Student: A methionine in a loop of the target touches several binder residues at once. What surrounds it?

Tutor: It lies just past an exposed strand, beside a helix, in a GLPGLI family protein from the Chryseobacterium group. All the structures and binding outcomes we discuss are computed, and none is measured.

Student: Here is the target: MNKLFTIYFIMLCTLMFGQNKRFIYEYQLIPDSANVADVKKEMMYLDTSKDGSKYYSYTVFNSDSLMKADIERQVKANGTINITAPMKAGSVRYSVTKTYPDYKVNLHRRLGMDAYNISEDRKINWKIASDKEKIGEWNAQKAEADFAGRHWIAWFSIDLPIQDGPYKFYGLPGLIVKIEDKLVPTRWS

And here is the starting design, a 67-residue minibinder: ERRMYARLTRIKNENGKPAWRLVAELRDDDDDILQVEESEFDAADDFSDDDKDAIMAVLNDFKEAFQ

Predicted starting complex, target first:
């Protein structure tokens, strides 16, 4: 299956709550490589603690939280509840958890009323390069890997000494602050 | 921009037991109704966290059906 889209993850900022941290990424999807102006964007959180991390959509979380709060408020008032929501309130409805220190990766998604937990057992074999670049406020170093049928270019920062990253990515000696896919060149014979 | 409008009412089902009826309309910018979804499902005697979870699950199912 040929991939016709491009995926970006770039970290925008961090928030710290004692030993817990929140890293904020912008996820970008370009569904048609011939139309790079058509970019779908969604804000994603990576919440970390001493025991692991969770990667999920802020847009979906915020929309669901507001809707739950509205339902609770209206239940107290009467027996009829009216709910209004935009259809573009976020599209990433899965989450990814990782355990520390062993980095067991699980993807969590709902299909109807059923919840599914999908273990990710594939290893990420990073090749760390010497390339360095400042990304936002972070000094970053390049790494590459083939994973899940795509070639990935990651940038990690030792200034953030946690071996985590967006989605299923982990295992570099610093937080992944940017990662994007690249097409793998085909060999002509 | 399209929006979902949903109404949730507490009813009694055919067996006289409490239930929720959830009806949702997908509307466009002109308030024209593009699609309608509805569901009836069990309700607790008193409003509970289980009710909230079920309501949210059905609303998310409607959003997927409206795609």
């Amino acid at each position: 299956m040929n991939k016709l889209f491009t995926i970006y993850f770039i970290m925008l900022c961090t928030l710290m709550f004692g030993q817990n941290k929140r890293f904020i990424y912008e996820y970008q999807l370009i569904p048609d490589s011939a139309n790079v102006a058509d970019v779908k964007k969604e804000m994603m959180y990576l919440d970390t603690s001493k025991d692991g991390s969770k990667y999920y959509s802020y847009t979906v979380f915020n929309s669901d939280s507001l809707m739950k709060a509205d339902i609770e408020r209206q239940v107290k008032a009467n027996g009829t509840i009216n709910i209004t929501a935009p259809m573009k309130a976020g599209s990433v409805r899965y989450s990814v958890t990782k355990t520390y220190p062993d980095y067991k990766v699980n993807l969590h998604r709902r299909l109807g009323m059923d919840a599914y937990n999908i273990s990710e057992d594939r290893k990420i074999n990073w090749k760390i390069a010497s390339d360095k670049e400042k990304i936002g406020e972070w000094n970053a170093q390049k790494a590459e890997a083939d994973f899940a049928g795509r070639h990935w270019i990651a940038w990690f920062s030792i200034d953030l000494p946690i071996q985590d990253g967006p989605y299923k990515f982990y295992g570099l000696p610093g937080l992944i602050v940017k990662i994007e896919d690249k097409l793998v060149p085909t060999r002509w014979s | 921009e399209r929006r979902m409008y949903a109404r949730l009412t507490r009813i009694k089902n055919e067996n006289g037991k409490p239930a929720w009826r959830l009806v949702a309309e997908l509307r466009d910018d002109d308030d024209d109704i593009l699609q309608v979804e509805e569901s009836e499902f069990d309700a607790a005697d008193d409003f509970s966290d289980d009710d909230k979870d079920a309501i949210m699950a059905v609303l998310n199912d409607f959003k997927e059906a409206f795609q």

How do they fit together?

Tutor: The binder's first strand pairs with the target's strand, with backbone hydrogen bonds from binder M4, A6 and L8 to target A85, I83 and I81. The binder's helix lies against the target's helix around M67, K68 and E72, and reaches R93 and M113. The methionine you noticed is target M87, touched by binder R2, L26, K63 and F66.

Student: For the first trial, does E1Q make the binder bind the target better?

Tutor: No, predicted binding stays about the same. The glutamate only grazes target P86, and the glutamine only grazes target K88. This end of the chain probably contributes too little for its charge to matter. The starting design remains the running best.

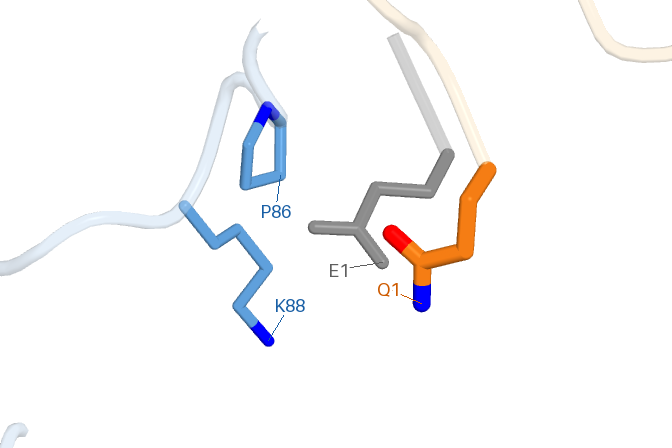
E1Q near target P86 and K88, with the old side chain gray, the new one orange and target residues blue. Here and below, any dashes link polar atoms that lie close in one sampled model; only those that persist from model to model count as bonds in the text.

Student: Is A54I+N60E likely to strengthen binding?

Tutor: No, the prediction is neutral, and neither replacement is kept. Isoleucine at 54 touches target M113, as alanine does. Glutamate at 60 turns a hydrogen bond with target R93 into a salt bridge, while binder R2 loses its backbone bond to target M87. Gains and losses may cancel, but the pair hides each replacement's share.

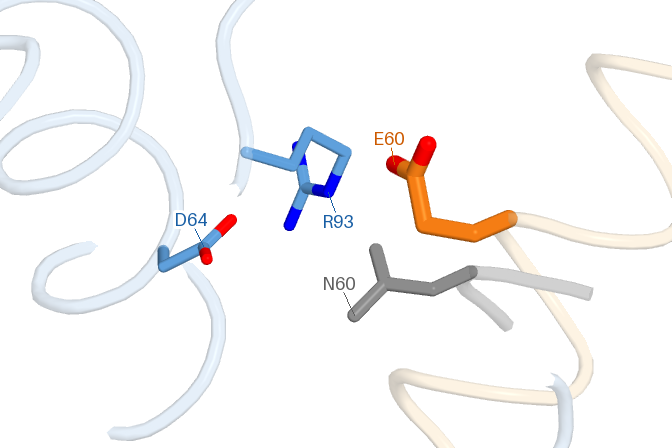
N60E beside target D64 and R93.

Student: Does R2P weaken or strengthen binding to the target?

Tutor: Neither; it's predicted to hold steady. Arginine rests against target M87 and shares a backbone hydrogen bond with it. Proline, which has no backbone NH to donate, loses that bond and hardly reaches M87. This end of the pairing seems dispensable, though the running best keeps R2.

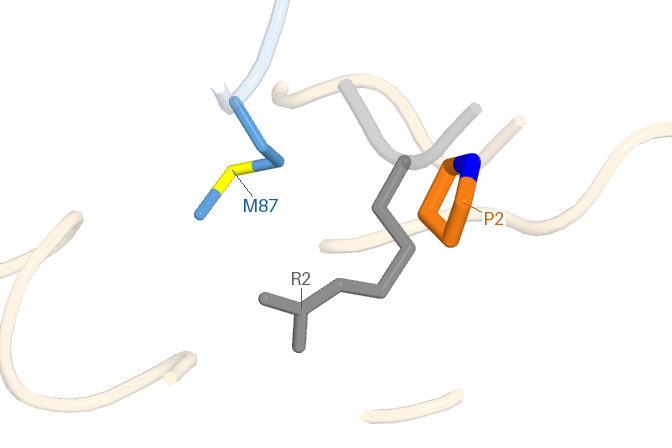
R2P beside target M87.

Student: How would F47R change the binder's engagement with the target?

Tutor: It greatly weakens predicted engagement and is dropped. The phenylalanine, in a binder loop, leans on V75 of the target's helix. With arginine, the binder cannot be placed reliably, so there are no new contacts to read. A charged group is plausibly a poor substitute for a ring on this nonpolar patch.

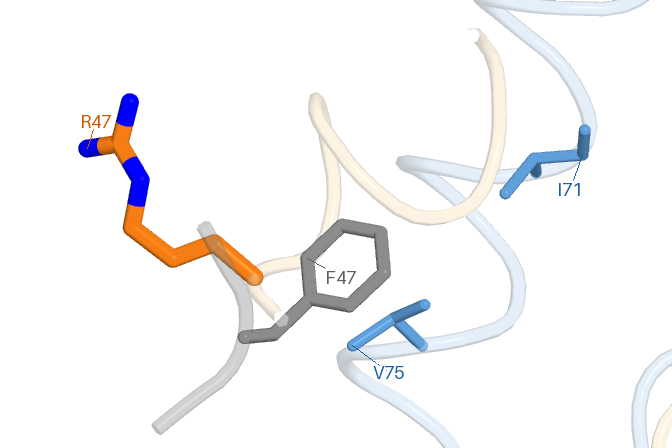
F47R laid onto the earlier design's pose, near target I71 and V75.

Student: Does L8H+N60W make it bind better?

Tutor: No, it's predicted to bind far worse, and both are discarded. Binder L8 meets target I81 through both backbone and side chain, and N60 hydrogen-bonds to target R93. The variant has no trustworthy position on the target. Histidine may be too polar beside I81, or tryptophan too bulky beside R93; either or both could be responsible.

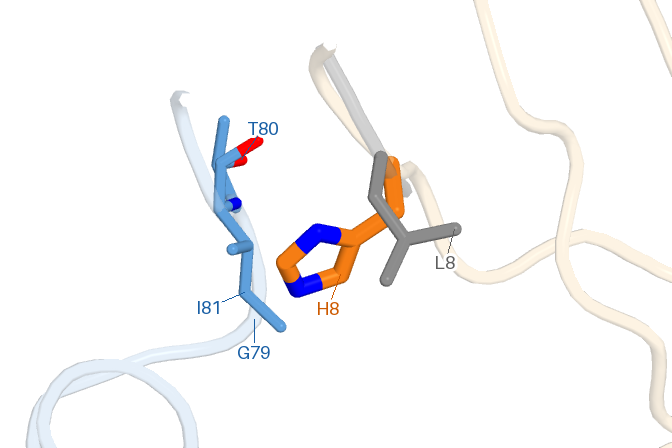
L8H laid onto the earlier design's pose, near target G79, T80 and I81.

Student: Is F47Y likely to strengthen binding?

Tutor: No, it's probably neutral by the prediction, so F47 stays. Tyrosine lies against target V75 just as phenylalanine does. Taken with the arginine result, this suggests that the patch suits an aromatic ring and is indifferent to an added hydroxyl.

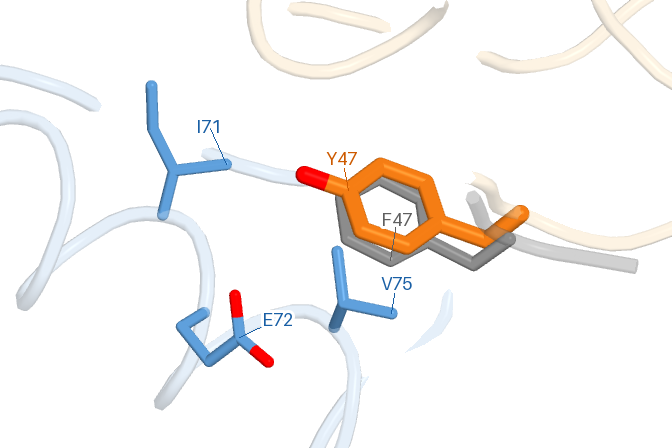
F47Y near target I71, E72 and V75.

Student: Does R3Q+L8K weaken or strengthen binding?

Tutor: It sharply weakens predicted binding, and neither is kept. Binder R3 touches target T84 and P86, and L8 covers target I81, but the variant settles into no dependable arrangement. I suspect the charge beside I81, since both pairs that put a polar residue at 8 fare badly. Each includes another replacement, though, so that remains an inference.

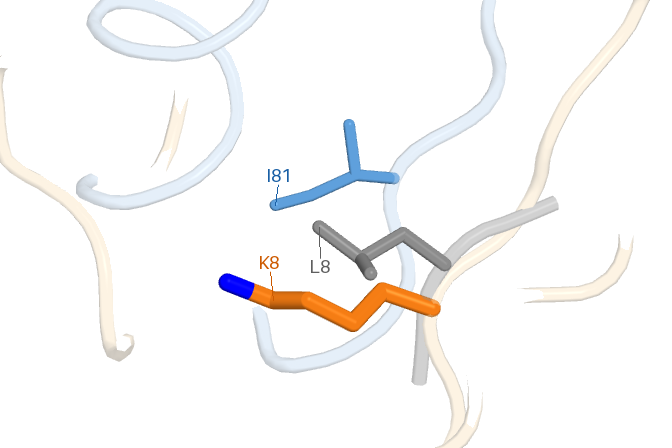
L8K laid onto the earlier design's pose, beside target I81.

Student: How would R3S+E64D change engagement?

Tutor: It leaves modelled engagement about unchanged, and the running best stands. Serine gives up the arginine's hold on target T84 and P86, only brushing A85, P86 and M87. In the binder's helix, E64 skims target R93, while the shorter aspartate makes no lasting contact. Neither long side chain appears essential here.

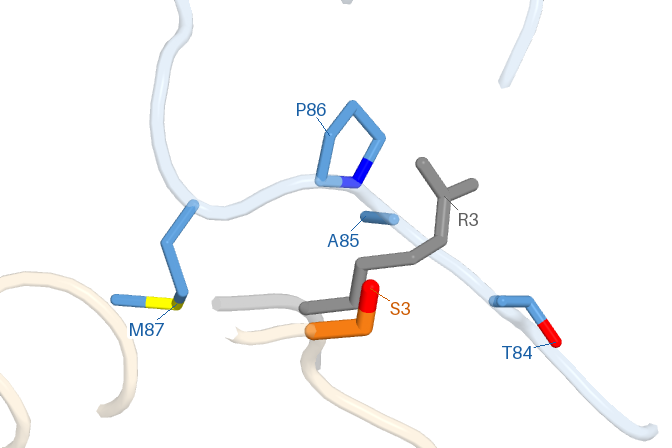
R3S near target T84, A85, P86 and M87.

Student: Does K52L make the binder bind better?

Tutor: Yes, predicted binding goes up, and this becomes the running best. The lysine, in the binder's helix, forms a salt bridge with target E72. Leucine gives that up but nestles against target K68, I71 and E72. Elsewhere, binder I55 meets target I71 and binder M4 gains a backbone hydrogen bond to target T84, although binder R7 loses its bond to target N82.

Student: Why would giving up a salt bridge help?

Tutor: Exposed salt bridges are often worth little, because water competes for both charges. Leucine can cover I71 and the carbon stems of K68 and E72. That probably outweighs both the lost bridge and the new closeness of two negative residues, binder D49 and target E72.

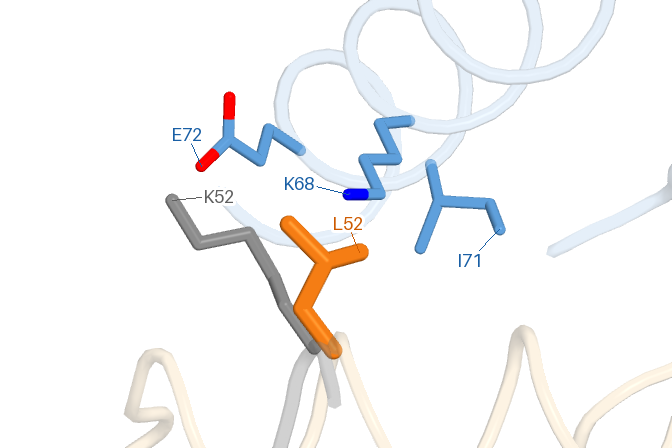
K52L against target K68, I71 and E72.

Student: Is K63R likely to strengthen binding?

Tutor: No, it's expected to be neutral, so K63 stays. Both side chains lie along target M87, presumably using their carbon stems. Arginine also brings its positive charge close to target R93, and the M4 bond to target T84 disappears, with no clear net cost.

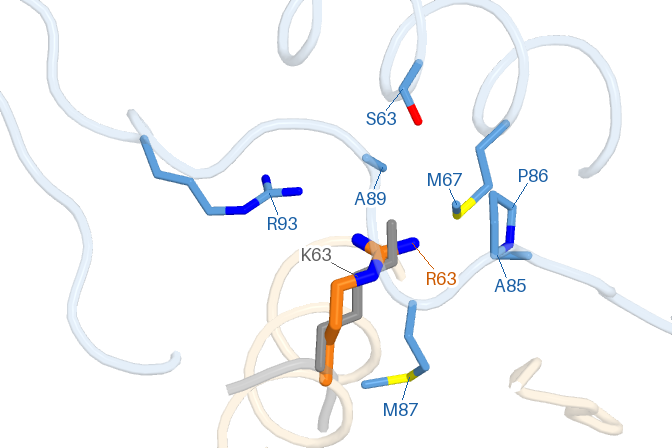
K63R among target S63, M67, M87 and R93.

Student: Does Y5L weaken or strengthen binding?

Tutor: Neither; the prediction is steady, and Y5 remains. Tyrosine rests on target T84, whereas leucine only skims I83 and T84. A few other contacts loosen too, including binder L59 with target I83. The contacts don't explain why these losses cost so little.

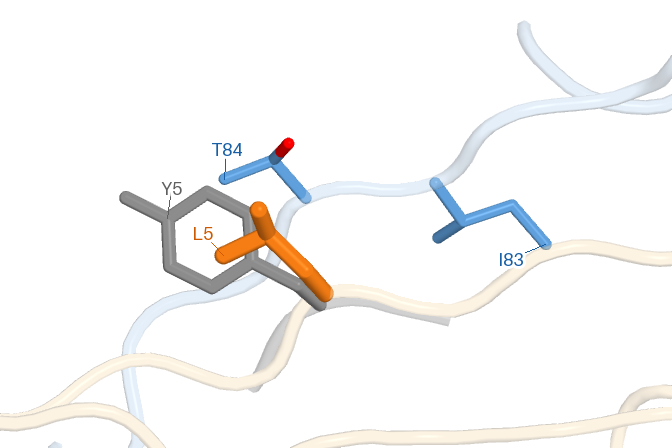
Y5L near target I83 and T84.

Student: How would M56W change engagement?

Tutor: It weakens computed engagement and is dropped. The methionine, in the binder's helix, fits among target D64, M67 and K68. Tryptophan keeps D64 and K68 and reaches target R110, but loses M67, while binder N60 comes away from target R93. Despite new contacts elsewhere with target I81 and M87, the rigid ring seems to fit between the helices less well than a flexible chain.

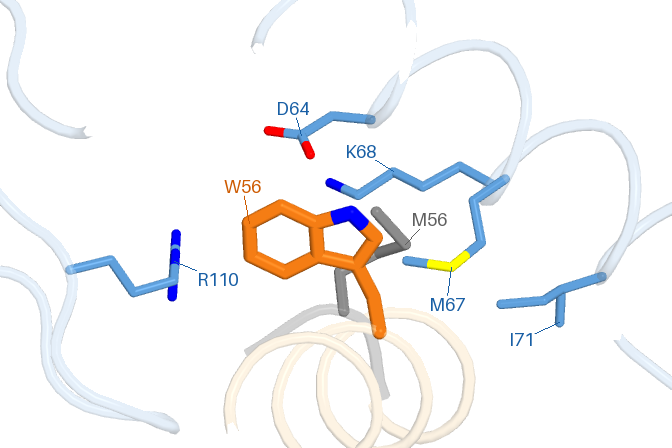
M56W among target D64, M67, K68, I71 and R110.

Student: Does L8I+L26F make it bind better?

Tutor: No, predicted binding stays about level, and the pair is not kept. Isoleucine preserves both the backbone bond and the side-chain contact with target I81. Phenylalanine, on the binder's second strand, touches target M87 as leucine does. Binder R7 regains its bond to target N82, but binder I55 and L59 slip off target I71 and I83. The nonpolar swaps appear to be tolerated together.

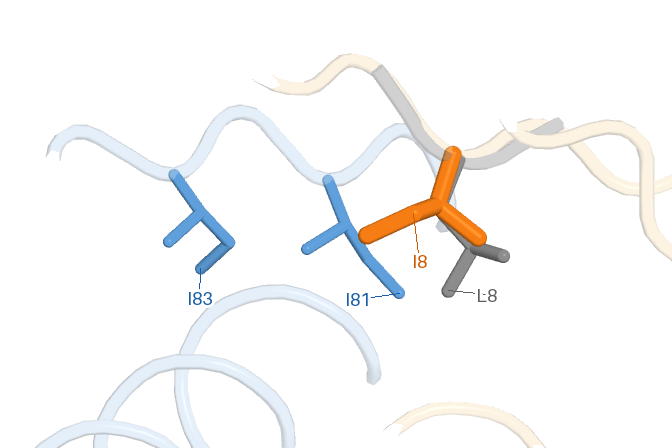
L8I beside target I81 and I83.

Student: Is L8I+L26M likely to strengthen binding?

Tutor: Yes, the prediction improves, and both replacements join K52L in the running best. I8 again holds target I81, and M26 takes over the contact with target M87. Binder R7 bonds to target N82, binder T9 meets target T80, and binder N60 bonds to target D64. Binder D49 no longer crowds target E72, though the I55 contact with target I71 is lost.

Student: Which replacement matters?

Tutor: This variant differs from the previous one only at 26, so with I8 present, methionine is favored over phenylalanine, perhaps because it can bend around M87. Neither L8I nor L26M is tried alone, so the gain over the two leucines belongs to the pair.

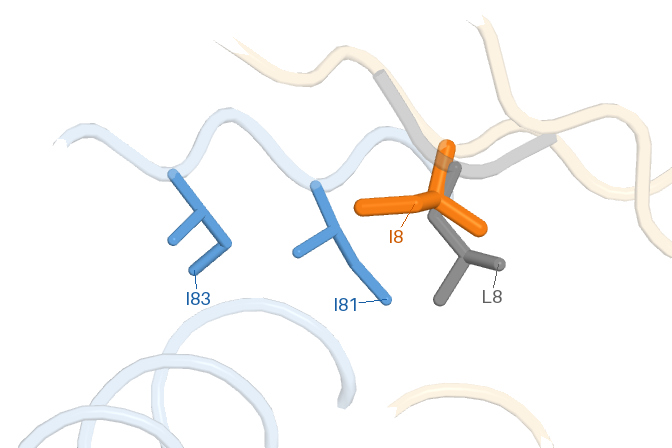
L8I, in the variant that also carries L26M, beside target I81 and I83.

Student: Does M4L weaken or strengthen binding?

Tutor: Neither; modelled binding holds steady, and M4 stays. Both residues make the same hydrogen bonds to target T84 and A85. These use the binder's backbone, which probably explains why a similar side chain serves equally well.

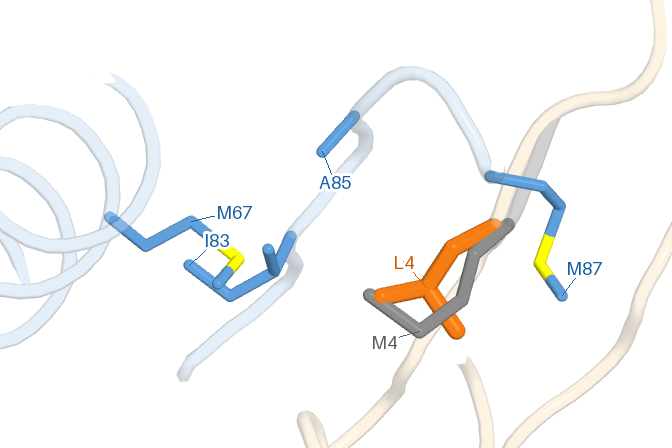
M4L near target M67, I83, A85 and M87.

Student: How would R3Y change engagement?

Tutor: It weakens predicted engagement, so R3 stays. In the running best, the arginine hydrogen-bonds to target T84 and touches A85. Tyrosine merely leans on T84. Binder Y5 shifts from target T84 to N82, and the bonds from binder M4 to target T84 and binder N60 to target D64 vanish. Since serine is tolerated at 3 in an earlier pair, the trouble may be the ring disturbing its neighbors more than the missing arginine.

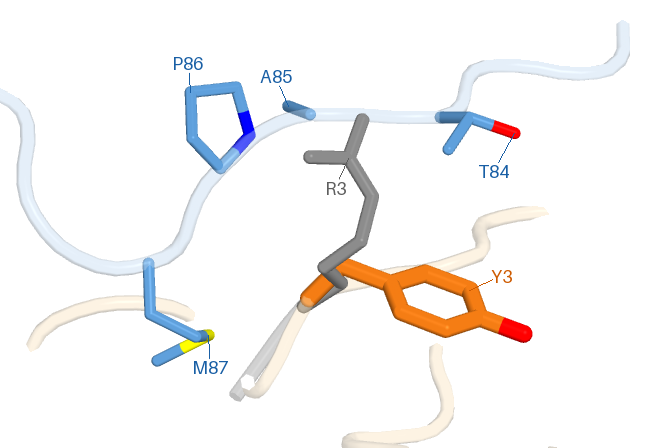
R3Y near target T84, A85, P86 and M87.

Student: Which design is best overall?

Tutor: The one carrying L8I+L26M+K52L. It is predicted to bind far better than the starting design, with a confidently modelled interface. Its sequence is: ERRMYARITRIKNENGKPAWRLVAEMRDDDDDILQVEESEFDAADDFSDDDLDAIMAVLNDFKEAFQ

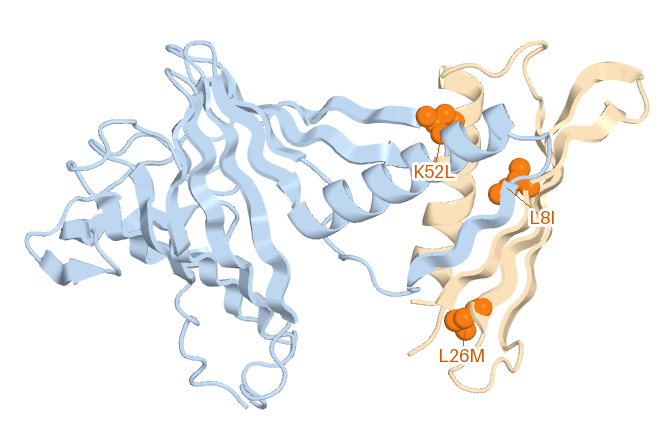
The final complex, with the target pale blue, the binder pale orange and side chains that differ from the start as orange spheres.

Student: So what does this target want from a binder?

Tutor: The predictions favor a strand that pairs with target I81, I83 and A85, flanked by nonpolar contacts. On the binder, that means leucine or isoleucine at 8 against target I81, and methionine at 26, alongside I8, against target M87. Along the target's helix, they favor an aromatic ring at binder 47 over V75, leucine at 52 against K68, I71 and E72, and flexible methionine at 56 against M67. Binder positions 1, 2, 4, 5 and 63 tolerate the replacements tried.

They disfavor arginine at binder 47, bulky rings at 3 and 56 and, less certainly, polar or charged residues at 8. Salt bridges show no clear advantage in these trials, so the predictions point toward covering the target's nonpolar surface with side chains that fit.